# Side-chain requirements of a minibinder for a PilZ domain-containing protein

The starting design is a 66-residue minibinder that rests its first and fourth helices against the strands of its target, a PilZ domain-containing protein from Methylobacteriaceae.

Target: MSSHAECRFDTTSAAGEAGLIAVDEHTSIGCWVRGISAQDVEITVLDTSVVPDVFMLTSSPLETVAVCRTLWRTDEVIGARYR

Starting design: PEELFQEALQGVNEQNLRERLRELGEELGIPEEDVDRFIREHRGKSALHIAAHFWQFYLRWARENQ

On helix 1, E2 forms a salt bridge with target R69, Q6 hydrogen-bonds to the target backbone at V65 and V67, and F5 and L9 cover target M56. Helix 4 lays W55 across target V54, M56 and V67, and sets H53 against the target's turn around E25. Every structure and binding effect described here is computed rather than measured. Each step mutates the incumbent, the best design so far.

## 1. L48Y/Q56P

Binder L48 touches target T58 and V65, while Q56 hydrogen-bonds to the backbone of target A22. The prediction is a better binder, which becomes the incumbent. Y48 adds a backbone hydrogen bond with target T58 and reaches S60 and E63; P56 loses its hydrogen bond but stays against the target. Broader packing may explain the gain, though neither mutation is isolated.

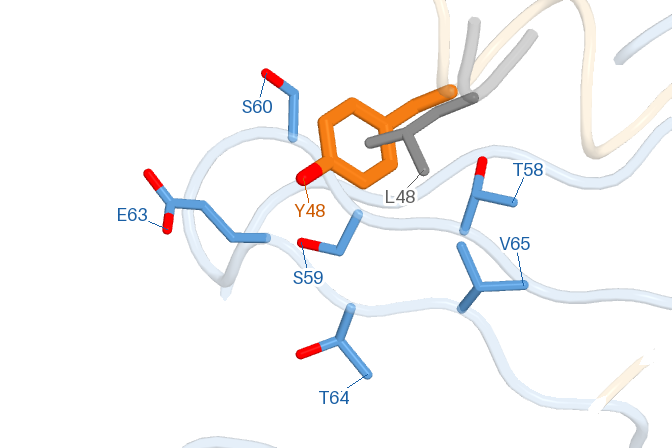
L48Y beside target T58, E63 and V65, with the old side chain gray, the new orange and the target blue. Here and below, any dashes link polar atoms that lie close in one sampled model; the text counts only contacts that most of the models share.

## 2. H53N/P56Q

Binder H53 lies against target A22 and H26–S28, and P56 against target A22, D24 and E25. In silico, affinity declines sharply. N53 keeps histidine's hydrogen bonds to the target backbone but loses its packing, a plausible cost, while Q56 adds target V23.

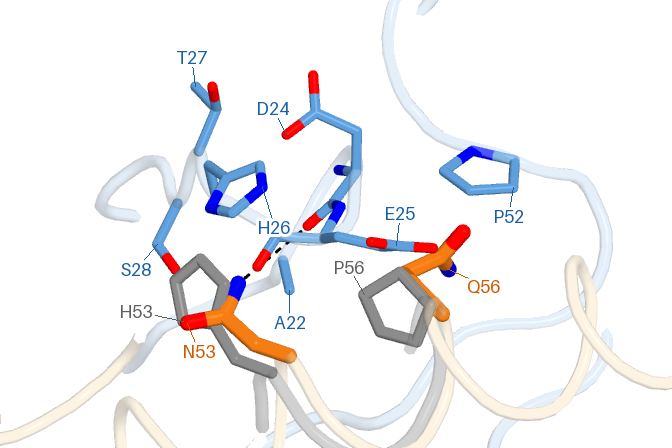
H53N/P56Q beside target A22 and D24–S28.

## 3. Y48K/P56Q

Binder Y48 covers target T58, S60, E63 and V65, while P56 borders the turn. With both replaced, the modelled binder holds on more loosely. K48 bonds to the target backbone at S59 and L62, and Q56 at A22, which apparently fails to make up for losing tyrosine and proline.

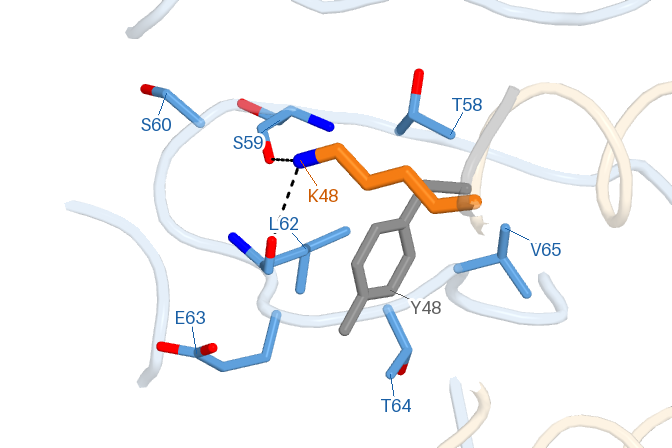
Y48K near target S59, L62 and T64, with the old binder laid onto the new pose.

## 4. E2Y/Q6Y

Binder E2 touches target V54 and V67, and Q6 bonds to the target backbone. The mutations render the binder far less sticky in the prediction. Neither tyrosine can be placed reliably; their bulk may disrupt the fit of helix 1.

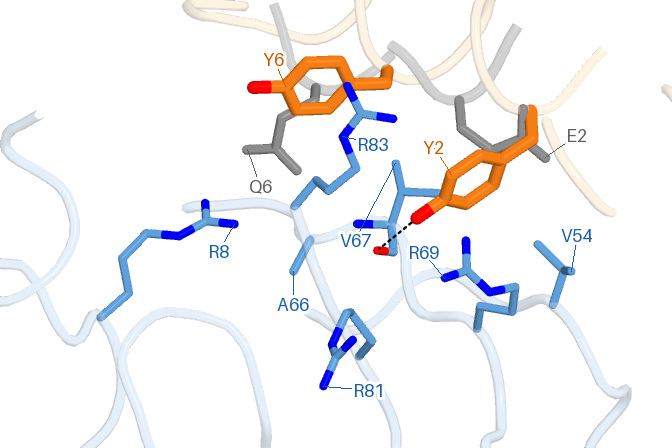
E2Y/Q6Y near target V54, V67, R69 and R83.

## 5. A52M

Binder A52 only grazes target L20, A22, M56 and T58. Methionine is predicted to make binding less potent. M52 rests on target L20, A22 and T58, but binder H49 loses target L20, suggesting that the long side chain crowds its neighbours.

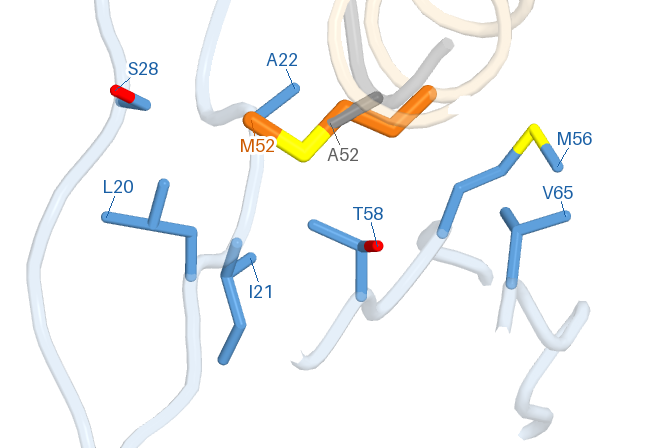
A52M among target L20, A22 and T58.

## 6. F5N/Q6I

Binder F5 sits on target M56, and Q6 bonds to the target backbone at V65 and V67. For this pair, computed binding is much lower. No reliable pose emerges, perhaps because a hydrophobic contact and a hydrogen-bonding amide vanish together.

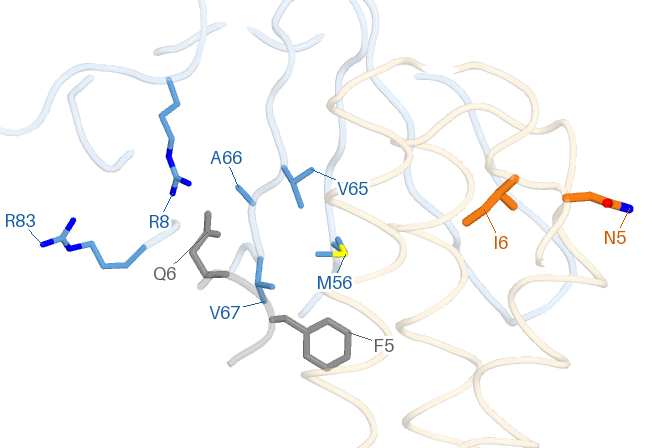
F5N/Q6I near target M56, V65 and V67, with the variant laid onto the earlier pose.

## 7. Q10E/P56R

Binder Q10, in a loop, hydrogen-bonds to target R8, while P56 adjoins target D24 and E25. The model returns a far worse binder. Although both new charges look complementary, the pose is uncertain; arginine may be too large for position 56.

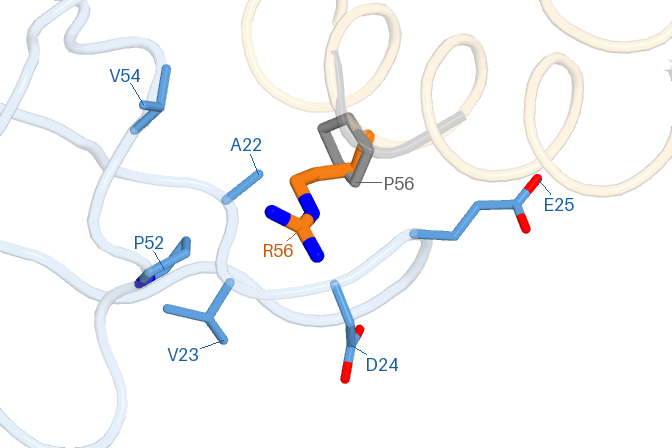
P56R beside target A22, D24 and E25.

## 8. A52I

Binder A52 makes only glancing contact with the largely hydrophobic patch around target L20 and M56. With isoleucine, computed affinity improves, and the mutation is carried forward. I52 engages target L20, I21, A22, M56, L57 and T58. Its compact, branched shape probably fills a hollow that alanine leaves open and methionine fits poorly.

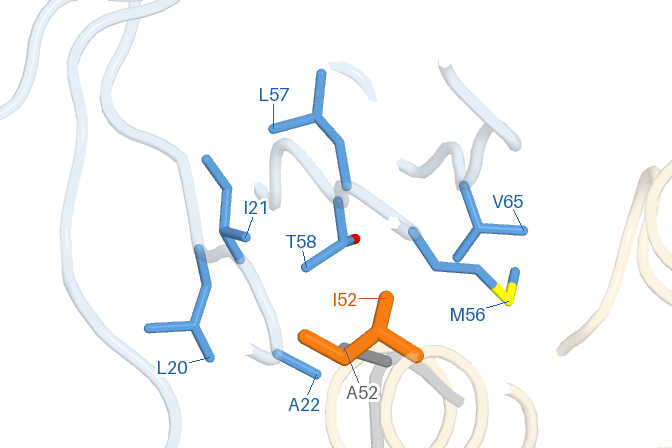
A52I among target L20–A22 and M56–T58.

## 9. P56F

Binder P56 nestles against target A22, D24 and E25. After P56F, the binder is expected to hold on far more loosely. F56 adds target V23, but the pose shifts and binder L9 leaves target M56, suggesting too little room for the ring.

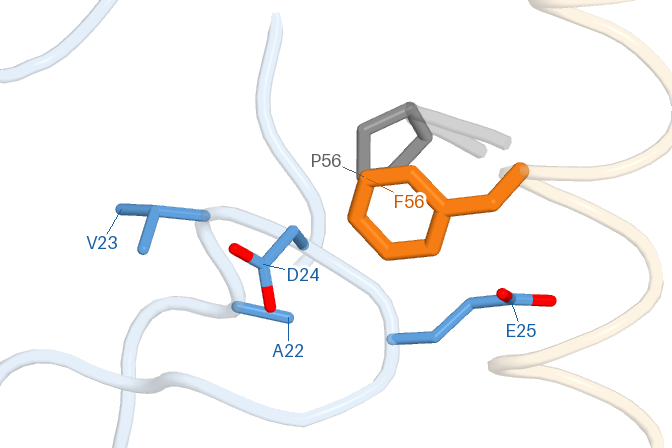
P56F against target A22–E25.

## 10. H53A

Binder H53 spans the target's turn and bonds to its backbone at D24 and E25. Alanine leaves the modelled binder less sticky. A53 merely brushes target A22 and E25, so the lost packing and hydrogen bonds are the likely cause.

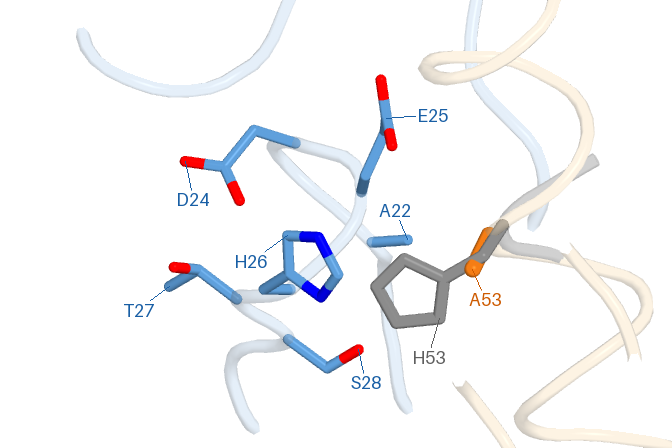
H53A beside target D24–S28.

## 11. H53Y/R60I

Binder H53 grips the turn, and R60 forms a salt bridge with target E25. The variant is predicted to bind far less potently. Y53 retains the packing and bonds to target S28, but the backbone hydrogen bonds disappear, and I60 scarcely reaches E25. Either polar loss could be responsible.

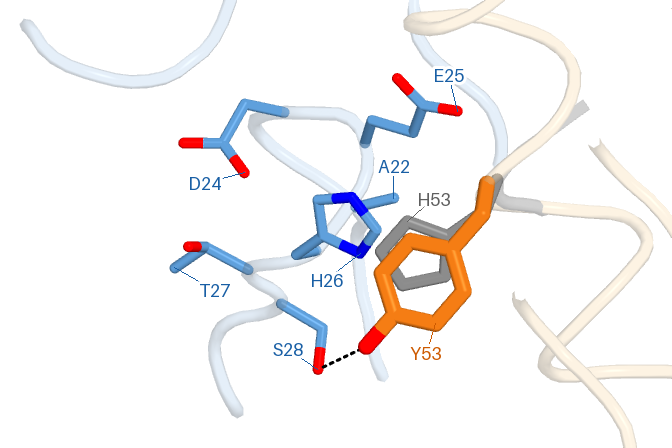
H53Y beside target E25, H26 and S28.

## 12. E2Q/H53N

Binder E2 pairs with target R69, and H53 covers the turn. Predicted binding is much lower with both mutated. Q2 keeps its packing without the salt bridge, while N53 bonds to target D24 and S28 but covers less surface. Both charge and ring may matter.

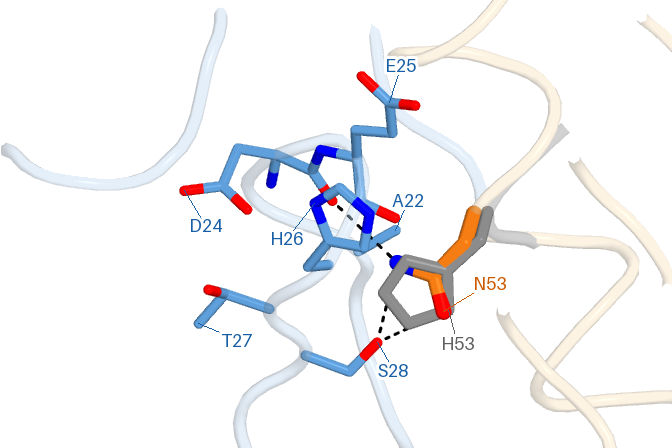
H53N near target D24, E25 and S28.

## 13. F5Y/F57Y

In the incumbent, F5 skims target M56 and V67, and F57 leans on target E25. The computed result is a far worse binder. Y5 contacts target M56, V65 and V67, and Y57 keeps E25, so the contacts do not explain the decline.

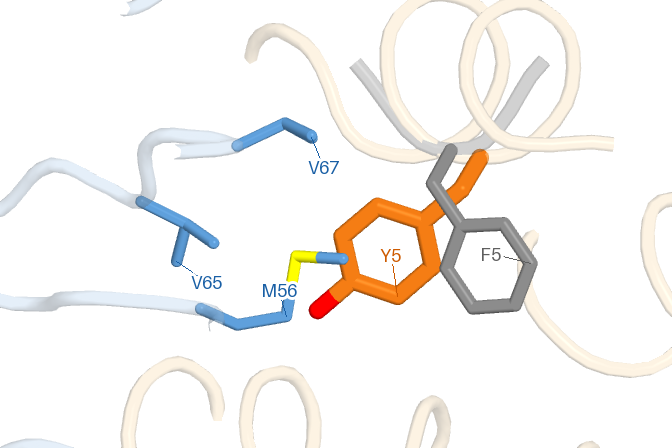
F5Y near target M56, V65 and V67.

## 14. Y48M

Binder Y48 rests on target T58, E63 and V65. In silico, the variant's affinity is on par with that of the incumbent, which stays. M48 lies along target E63, T64 and V65, suggesting that a long nonpolar chain can stand in for the ring.

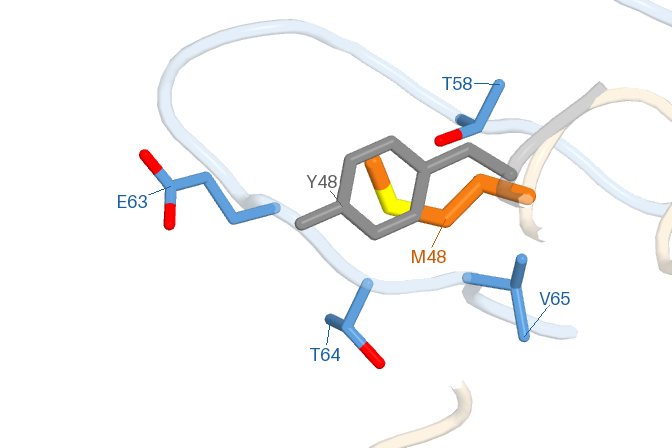
Y48M beside target T58 and E63–V65.

## 15. Y48L/I52A

These mutations restore starting residues where binder Y48 covers target T58, E63 and V65, and I52 occupies the hollow. The predicted hold is looser. L48 touches target T58, S60 and E63, whereas A52 makes little contact. Given step 8, emptying the hollow probably contributes.

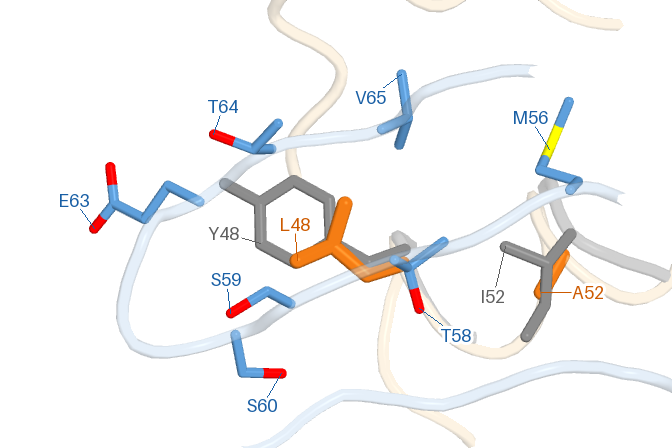
Y48L/I52A near target M56, T58, E63 and V65.

## 16. Q6N/A8K

Binder Q6 bonds to the backbone of target V67 and touches R83; binder A8 has no lasting target contact. The pair makes the modelled binder stickier and is kept. N6 preserves those contacts and adds a backbone hydrogen bond with target R8, while binder F5 settles onto target M56 and V67. The shorter amide may seat helix 1 better, although K8, still without a steady contact, could help indirectly.

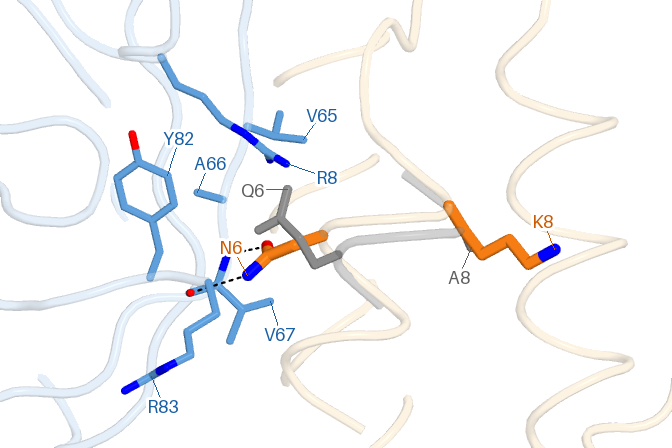
Q6N/A8K with target R8, V67 and R83.

## 17. A51R

Binder A51 lightly touches target M56 and V65. Arginine is expected to make binding less potent. R51 hydrogen-bonds to target T58 and the E63 backbone, but binder N6 loses its bond with target R8, and binder E2 leaves target V54. The new bonds may come at the expense of helix 1.

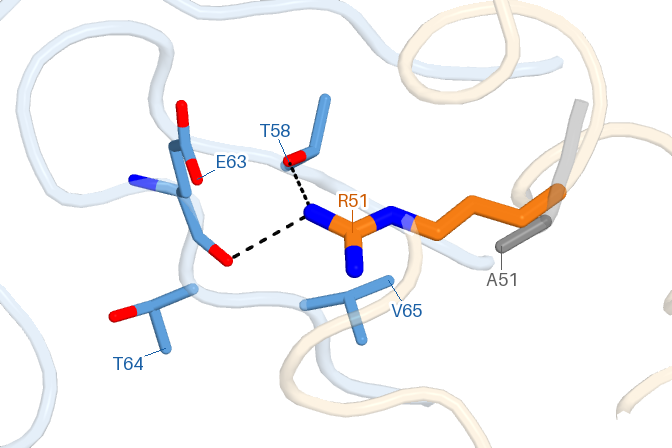
A51R beside target T58, E63 and V65.

## What the target wants from a binder

The best design, from step 16, carries Q6N/A8K/L48Y/A52I/Q56P. It is predicted to bind far better than the start, with a confidently modelled interface.

Final design: PEELFNEKLQGVNEQNLRERLRELGEELGIPEEDVDRFIREHRGKSAYHIAIHFWPFYLRWARENQ

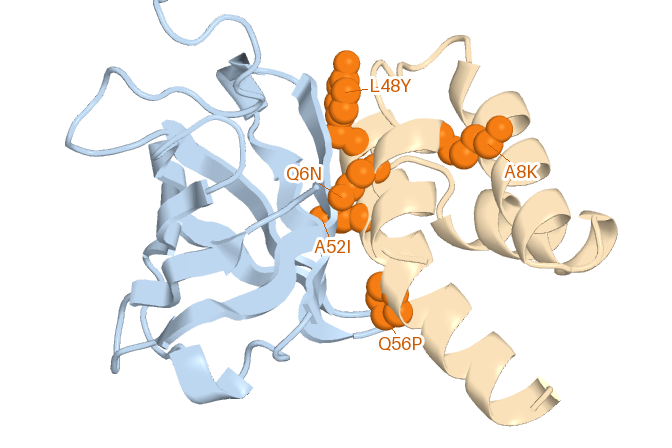
The final complex, with the target pale blue, the binder pale orange and the mutated side chains as orange spheres.

On binder helix 4, the predictions favor a branched hydrophobe, isoleucine, at 52, between target L20 and M56, and histidine at 53, which combines packing with backbone hydrogen bonds at the turn. Position 48 accepts tyrosine or methionine, and compact proline suits 56. W55 spans the target's hydrophobic strand surface, though it is never varied.

On helix 1, they favor phenylalanine at 5 and an amide at 6 that reaches the backbone of target V67, best as asparagine accompanied by K8. The salt bridges from binder E2 and R60 to target R69 and E25 appear worth keeping, although these preferences all rest on paired mutations.

The predictions argue against bulky residues at 56, methionine at 52, arginine at 51, replacing H53, and tyrosines at 5 and 57 together. Extra contacts alone do not ensure better predicted binding, particularly when they displace existing ones.